# Nanobody substitutions against a KilA-N domain-containing protein

The target is a KilA-N domain-containing protein from unclassified Okeania.

Target sequence (possibly one domain of the protein): MHYIEHSVRELVVTQRHSDGYINATKLARAYKNKTGKYKNPNSWFEKDRTNEYIELLSDKTRIEVYHLVEKKGEGKNQQVWIHPKLAVSFAMWLSPEFEMMVSEWVEQWLFTNQKPAIQEPIKLHPYQRVWYERLRLFEEKTKLPKGRWCVFEEVGKLMRNLESNNVSLHE

Starting nanobody, numbered sequentially along the chain: EVQLVESGGGVVQPGGSLRLSCVASRITSNLGNMAWYRQTPGNQRDWLATITKSGSQIYADSVKGRFTVSRDNAKNTVYLQMNSLRPEDTALYYCRDSWSPYWGQGTLVTVSS

Computed backbone of the complex, before any changes:
């Protein structure tokens, strides 16, 4: 299992690279270490707001409730892993500082996993690379290309107009 | 471990009402958060409503305003009151502890004129 490690003072909170799940057990320990206050995660899990959020998240994602919260290990060695959106909700309950921090971890994880799988196009001109990625994303977001190919024609017109007007897209 | 038995299904005309029951038969502790689902042939189960241990009610948009979930902890029973029933509500209805992977056999509801 590949992990992203987040430092919080001298402690490390782990996040799974594959699905973004965050180790809530370590997050709670990091909070106690930083503030000296203990907040029992069970208190958060028992809140009506938390349970409402879990049910709505389960419905929207089609992930079963018992998979949104994964317990690994037993007894004192038990680690609790939670879905990225639940991790933000848990961090909100801990403090505004932790809310911001965990929100940034989830955002960074999303950008890493949303990067297109770019084959290294050894010889693409920078403008061609930009237009290739835009066309690929457009094709992925639409099930059917438009019947007329006016999208490709409009891109060609834009590229010619930019070159005619000495507009630089790169330095 | 915990066995849940759904009942109260039947045939009803459009616009009608029906109340489903869910009774836990082998309980070692109080019921947790309890949820209702429904399933039509060839489709995944759809979540409908959840009632939390404390009694708070959560509904899917598709049934909000027509369905009401309730619980009687003394009887270890959860209810789903279904009003203004439509033909598209025809399905096999299940109850389950939200945190459990186990399903009962369900109770069939048919809405047909």
């Amino acid at each position: 299992m590949h992990y992203i490690e987040h430092s919080v003072r001298e402690l490390v909170v782990t996040q799974r690279h594959s699905d973004g799940y965050i180790n809530a057990t370590k997050l709670a320990r990091a909070y106690k270490n930083k503030t000296g206050k203990y907040k029992n995660p069970n208190s958060w899990f028992e809140k009506d707001r938390t349970n409402e959020y879990i049910e709505l998240l389960s419905d929207k994602t089609r992930i079963e409730v018992y998979h949104l919260v994964e317990k690994k290990g037993e007894g004192k060695n038990q680690q609790v892993w939670i879905h990225p959106k639940l991790a933000v909700s848990f961090a909100m309950w801990l403090s505004p500082e932790f809310e911001m921090m965990v929100s940034e971890w989830v955002e960074q994880w999303l950008f890493t996993n949303q990067k297109p799988a770019i084959q290294e196009p050894i010889k693409l001109h920078p403008y061609q690379r930009v237009w290739y990625e835009r066309l690929r994303l457009f094709e992925e977001k639409t099930k059917l290309p438009k019947g007329r190919w006016c999208v490709f024609e409009e891109v060609g017109k834009l590229m010619r107009n930019l070159e005619s007007n000495n507009v630089s897209l790169h330095e | 471990e915990v066995q849940l038995v759904e009942s109260g299904g039947g045939v009803v005309q459009p616009g009608g009402s029906l109340r489903l029951s869910c009774v836990a038969s082998r309980i070692t502790s109080n019921l947790g958060n309890m949820a209702w689902y429904r399933q039509t042939p060839g489709n995944q189960r759809d979540w409908l409503a959840t009632i939390t241990k404390s009694g708070s009610q959560i509904y899917a948009d598709s049934v909000k305003g027509r369905f009401t979930v309730s619980r009687d902890n003394a009887k270890n029973t959860v209810y789903l009151q279904m009003n203004s029933l439509r033909p598209e509500d025809t399905a096999l209805y299940y109850c389950r502890d939200s945190w459990s992977p186990y399903w009962g056999q369900g109770t069939l509801v048919t809405v047909s004129s």

Every structure and outcome here reflects a computer model's view of the interface, and none is a laboratory measurement.

## Round 1: P101W

Q: Claim: P101W is predicted to bind better than the starting design, our first incumbent. Agree or disagree?

A: Disagree; it is predicted to bind far worse. The binder's P101, in CDR3, rests against target Y66. With tryptophan there, the model finds no reliable placement for the nanobody. The large ring may not fit, or the loop may need proline's rigidity.

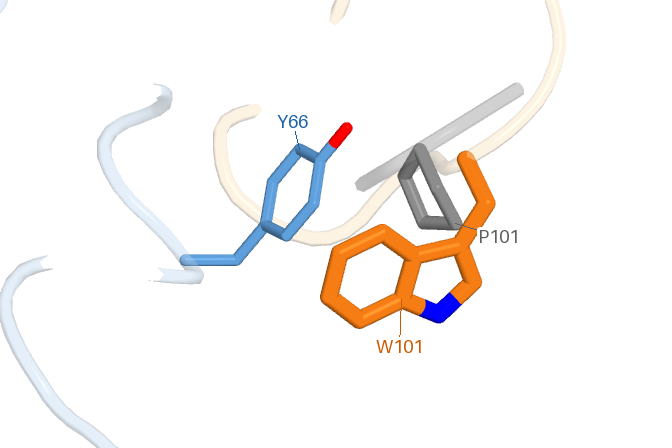
P101W beside target Y66, with the old side chain in gray, the new one in orange and target residues in blue. In every panel, a dashed line is a polar contact in that particular model; the description keeps to bonds found in a majority of the models.

## Round 2: T52R

Q: Is T52R, in CDR2, expected to be worse at binding than the incumbent?

A: Yes, far worse. The binder's T52 only grazes target D48 and N51. Arginine might seem a natural partner for the aspartate, yet the variant has no convincing bound arrangement. A plausible inference is that the space cannot take so long a charged side chain.

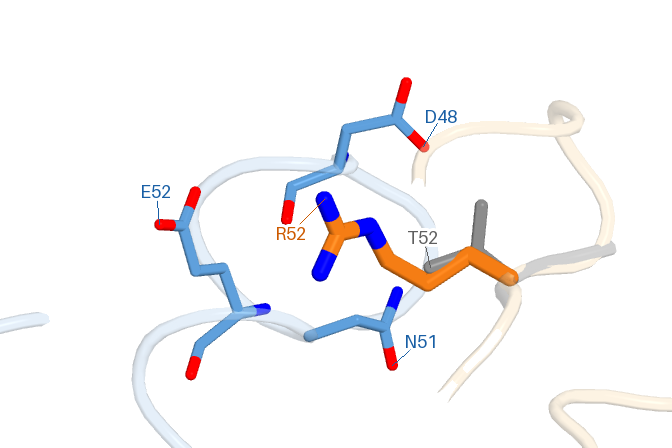
T52R overlaid on the earlier pose, near target D48, N51 and E52.

## Round 3: T52I

Q: Relative to the incumbent, is T52I modelled as a tighter or a looser binder?

A: Much tighter. Isoleucine packs against target N51, which threonine hardly reached, although binder S56 stops packing on target D48. Isoleucine keeps threonine's branched shape but is larger and nonpolar, so it probably fills a gap against the target helix. T52I is carried forward.

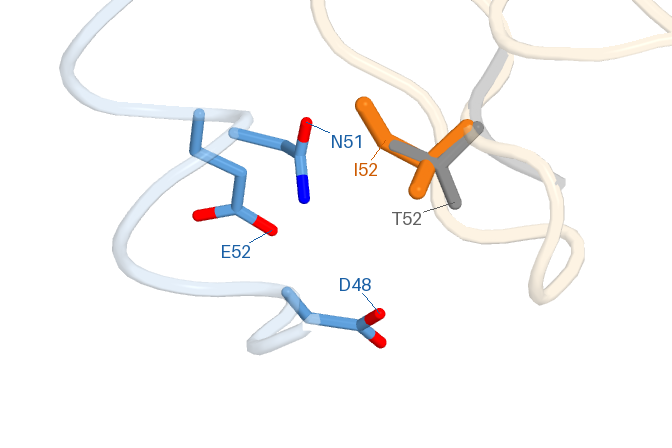
T52I with target D48, N51 and E52.

## Round 4: I52L

Q: Claim: I52L improves on the incumbent's predicted binding. Agree or disagree?

A: Agree, it is predicted to bind better. Leucine keeps the contact with target N51 and also lies against D48. It is the same size as isoleucine but branches farther from the backbone, which seems to suit this surface. Even polar target residues offer carbon atoms to pack against. The L52 design becomes the incumbent.

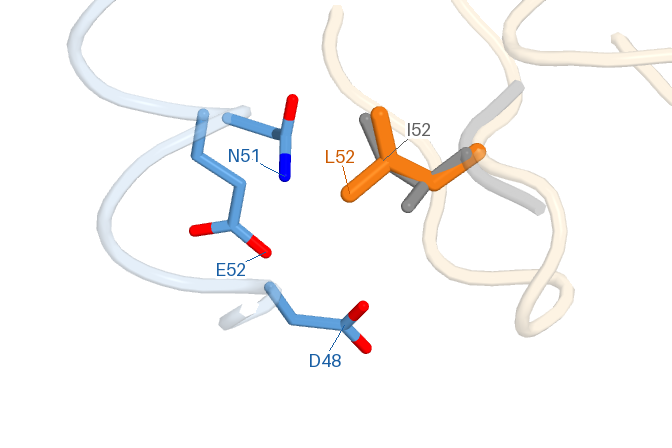
I52L with target D48, N51 and E52.

## Round 5: S56V

Q: Does S56V, in CDR2, bind worse than the incumbent in the prediction?

A: No, they are comparable. The binder's serine forms a hydrogen bond with target D48, whereas valine packs against that residue, and the nanobody shifts its position. The new packing may roughly repay the lost bond. The incumbent keeps S56.

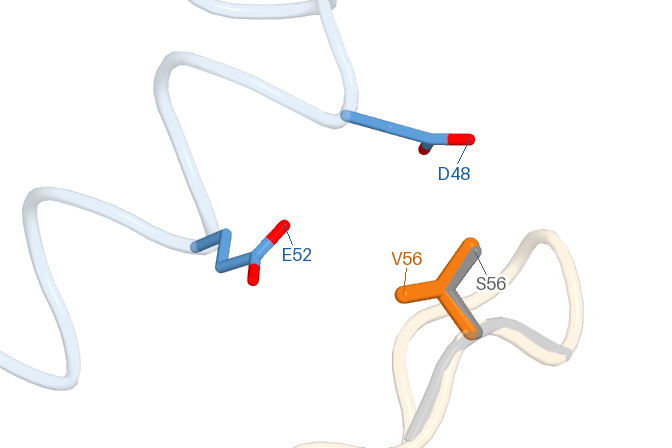
S56V near target D48 and E52.

## Round 6: L52F

Q: Should we expect tighter or looser binding from L52F than from the incumbent?

A: The prediction is much looser. The binder's leucine sits against target D48 and N51; phenylalanine keeps N51, leaves D48 and reaches E52 and E55. Touching more of the target is no guarantee of a better fit. The rigid ring may be too bulky for a spot that suits a medium aliphatic side chain, so L52 stays.

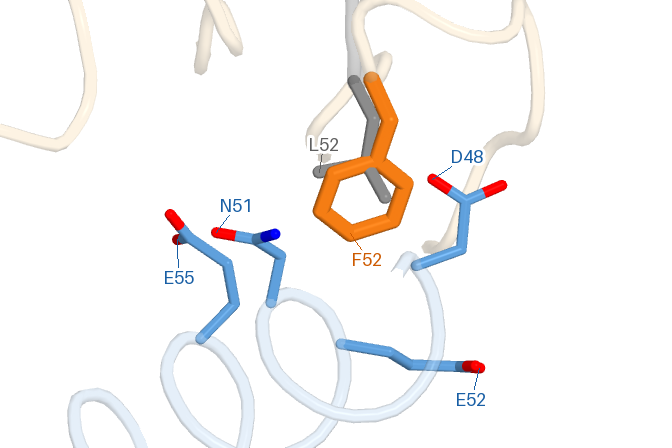
L52F among target D48, N51, E52 and E55.

## Round 7: N30S

Q: Claim: N30S, in CDR1, is computed to be a better binder than the incumbent. Agree or disagree?

A: Disagree; it comes out about equal. Neither asparagine nor serine makes lasting contact with the target, which probably explains the indifference. The substitution is not kept.

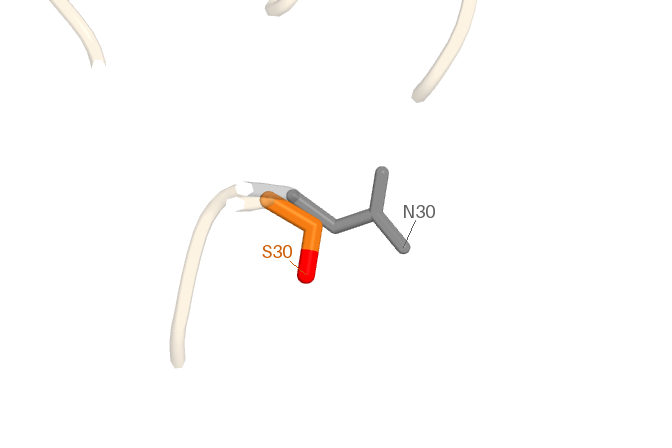
N30S, with no target residue near enough to be drawn.

## Round 8: R96K, S98R and S100P

Q: With R96K, S98R and S100P together in CDR3, is predicted binding worse than the incumbent's?

A: Yes, far worse. Binder K96 preserves arginine's salt bridge with target E64. R98 replaces serine's hydrogen bond to target E55 with a salt bridge and packs on V65. P100, like the serine before it, just brushes target Y66.

These contacts look reasonable and do not by themselves explain the result. However, the nanobody moves, and its I58 loses contact with target L56. A bulkier, stiffer CDR3 may disturb the overall fit, but we cannot blame any single substitution. All are discarded.

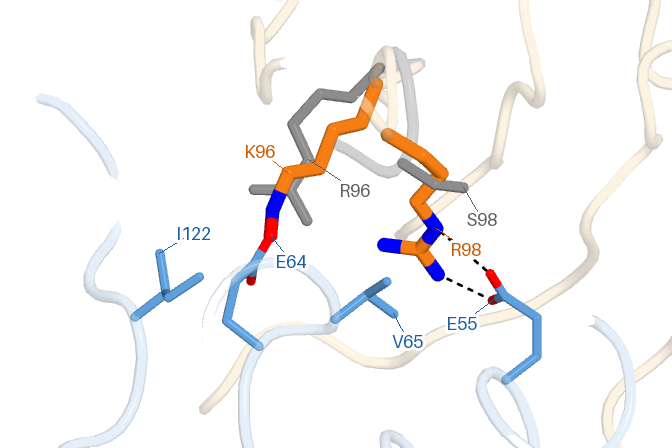
S98R and R96K with target E55, E64, V65 and I122.

## Round 9: T50H

Q: Compared with the incumbent, does the model make T50H, in CDR2, a tighter or a looser binder?

A: Far looser. The binder's T50 both packs against target E55 and forms a hydrogen bond with it. With histidine, no dependable complex emerges. Histidine can form hydrogen bonds too, but its ring probably cannot match the position of threonine's compact hydroxyl. T50 stays.

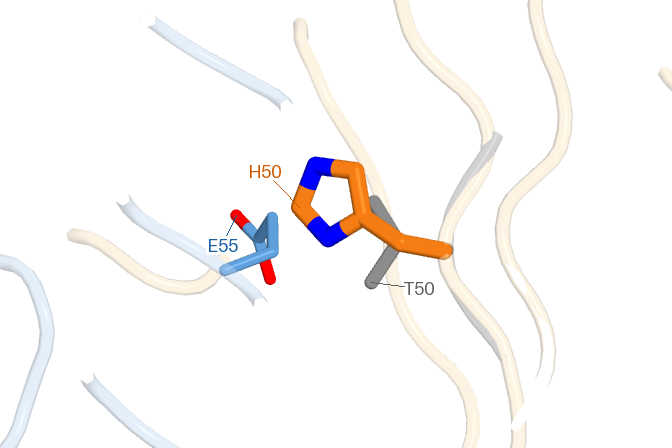
T50H overlaid on the earlier pose, beside target E55.

## Round 10: S56V, I58V and Y102Q

Q: Claim: combining S56V, I58V and Y102Q gives better predicted binding than the incumbent. Agree or disagree?

A: Agree, the combination is predicted to bind better. In CDR2, V56 gives up serine's hydrogen bond to target D48 and packs against D48 and E52. V58 retains isoleucine's contacts with target E52 and L56 but loses E55. In CDR3, neither Y102 nor Q102 engages the target consistently.

The valines may fit the helix better as a pair. Still, S56V alone was neutral and the others are not tested separately, so the credit belongs to the set. All three enter the new incumbent.

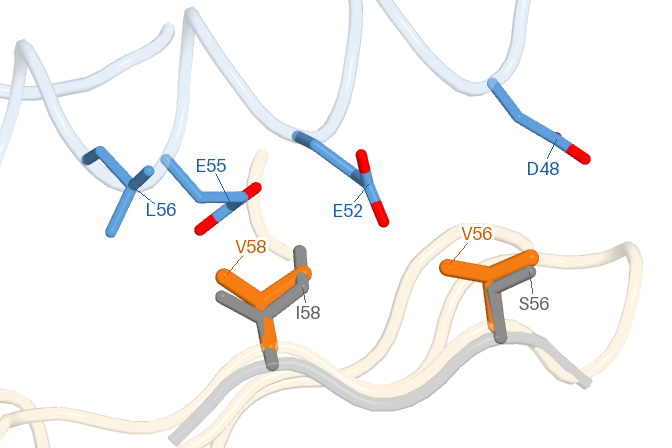
I58V and S56V with target D48, E52, E55 and L56.

## Round 11: R96M, W99V and P101V

Q: Is the variant with R96M, W99V and P101V in CDR3 modelled as a worse binder than the incumbent?

A: Yes, much worse. In the incumbent, R96 forms a salt bridge with target E64, W99 covers target V65, Y66 and V69, and P101 leans on Y66. The variant cannot be placed on the target with confidence. Methionine lacks the charge, and the valines supply neither tryptophan's broad face nor proline's rigidity. Any of these losses could matter, and the incumbent stands.

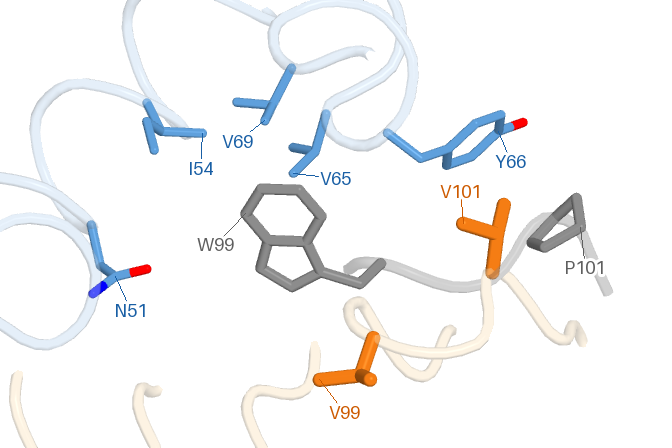
W99V and P101V overlaid on the earlier pose, with target N51, I54, V65, Y66 and V69.

## Round 12: Y59G

Q: Next to the incumbent, is Y59G, in CDR2, expected to bind more tightly or more loosely?

A: Neither; predicted affinity is about the same. The binder's Y59 only skims target L56. Glycine makes no persistent contact, while neighboring binder V58 gains packing on target E55. The tyrosine ring apparently contributes little to this interface, but with no gain from removing it, Y59 remains.

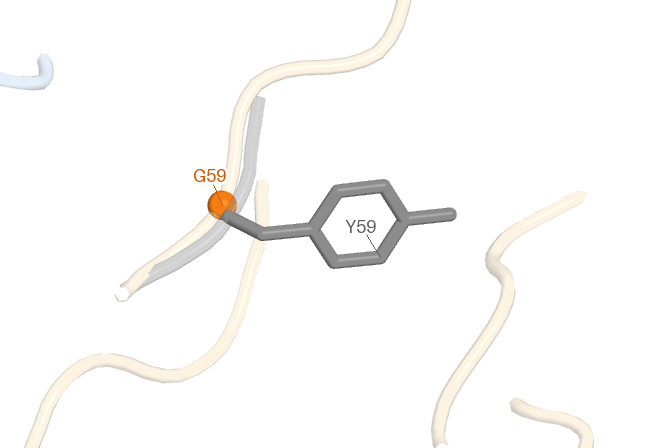
Y59G, with no target residue within drawing range.

## Round 13: L52P, Y59H and S98R

Q: Claim: L52P and Y59H in CDR2, with S98R in CDR3, beat the incumbent in predicted binding. Agree or disagree?

A: Disagree; predicted binding is far worse. The incumbent's L52 packs on target D48 and N51, its Y59 grazes target L56, and its S98 forms a hydrogen bond with target E55. The variant yields no trustworthy pose.

Proline removes leucine's reach and may distort CDR2, and S98R also appeared in the unfavorable set of round 8. Both are likelier suspects than Y59H, at a position that tolerates glycine, but none is isolated. The set is dropped.

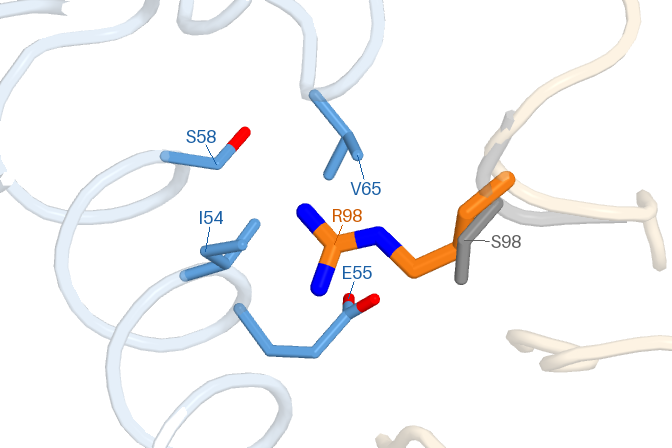
S98R overlaid on the earlier pose, with target I54, E55, S58 and V65.

## Round 14: V56H

Q: Does V56H, in CDR2, fall below the incumbent in computed binding?

A: No, they are comparable. Histidine keeps valine's packing on target D48 and E52 and adds a hydrogen bond to E52. That bond may only offset the cost of drawing polar groups away from water. With S56V also neutral on its own, binder position 56 looks tolerant. V56 is retained.

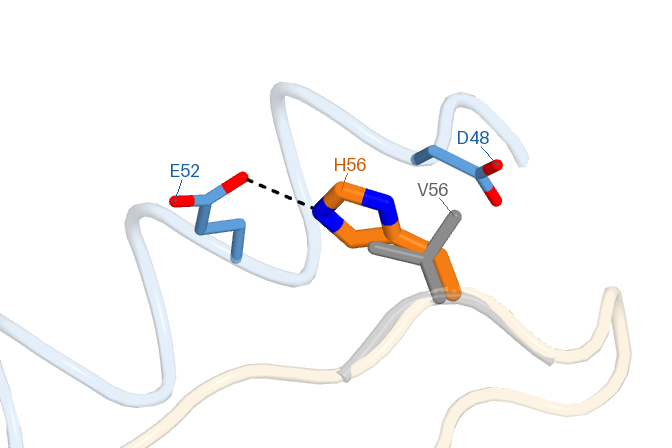
V56H with target D48 and E52.

## Round 15: W99R

Q: Relative to the incumbent, is W99R, in CDR3, predicted to be a tighter or a looser binder?

A: Much looser. The binder's tryptophan spreads over target V65, Y66 and V69, and with arginine the model settles on no credible complex. A flexible, charged side chain is probably a poor cover for this largely nonpolar patch. The result is consistent with round 11, where tryptophan was also removed. W99 stays.

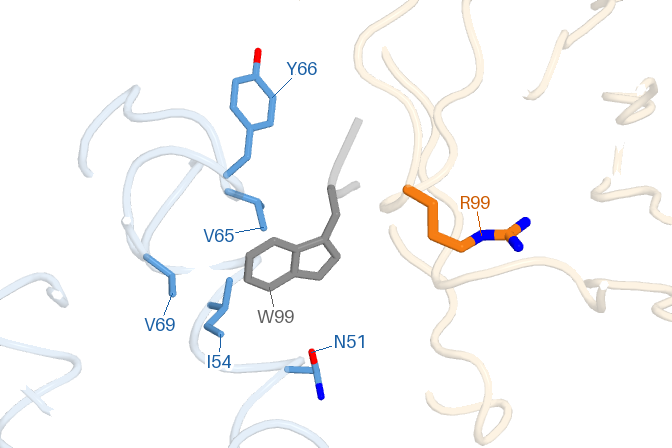
W99R overlaid on the earlier pose, with target N51, I54, V65, Y66 and V69.

## The overall best design

The best design is the incumbent from round 10, carrying T52L, S56V, I58V and Y102Q. Its interface is modelled with confidence, and it is predicted to bind far better than the starting nanobody.

Final sequence: EVQLVESGGGVVQPGGSLRLSCVASRITSNLGNMAWYRQTPGNQRDWLATILKSGVQVYADSVKGRFTVSRDNAKNTVYLQMNSLRPEDTALYYCRDSWSPQWGQGTLVTVSS

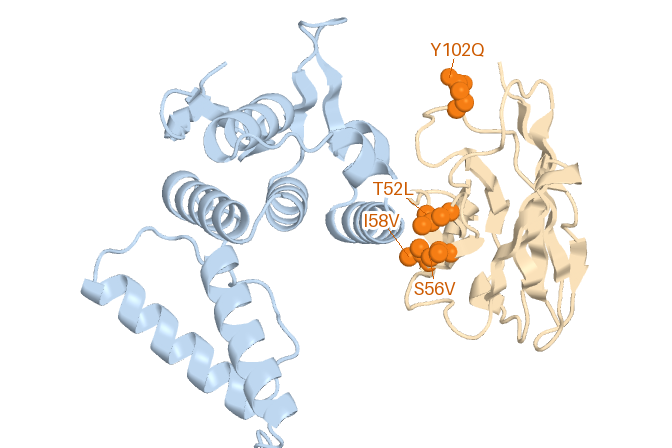
The final complex, with the target in pale blue, the binder in pale orange and side chains that differ from the start as orange spheres.

## What this target wants from a binder

Along the target's acidic helix, the predictions favor close packing by modest side chains. Binder position 52 does best with leucine, followed by isoleucine, against the D48 and N51 region. Arginine and phenylalanine are to be avoided there, and proline is suspect. Valines at binder positions 56 and 58 lie against target D48, E52 and L56, though their advantage appears only in combination with Y102Q.

The predictions also favor keeping small polar partners for target E55: binder T50, where histidine fares badly, and probably S98, since both sets containing S98R lose heavily. An acidic surface is not reason enough to add arginine.

In CDR3, the models favor W99 over the patch formed by target V65, Y66 and V69, with P101 beside Y66. Arginine at 99 and tryptophan at 101 are both strongly disfavored. Binder R96 pairs with target E64, although its contribution is never isolated.

Other modelled contacts go untested. Binder N33 and S54 form hydrogen bonds with target N51 and D48, respectively. In the framework, Q44, R45 and D46 hold target R62, and W47 packs on target L56 and D59. The single substitutions tried at binder positions 30, 56 and 59 change little, so the predictions leave more freedom there.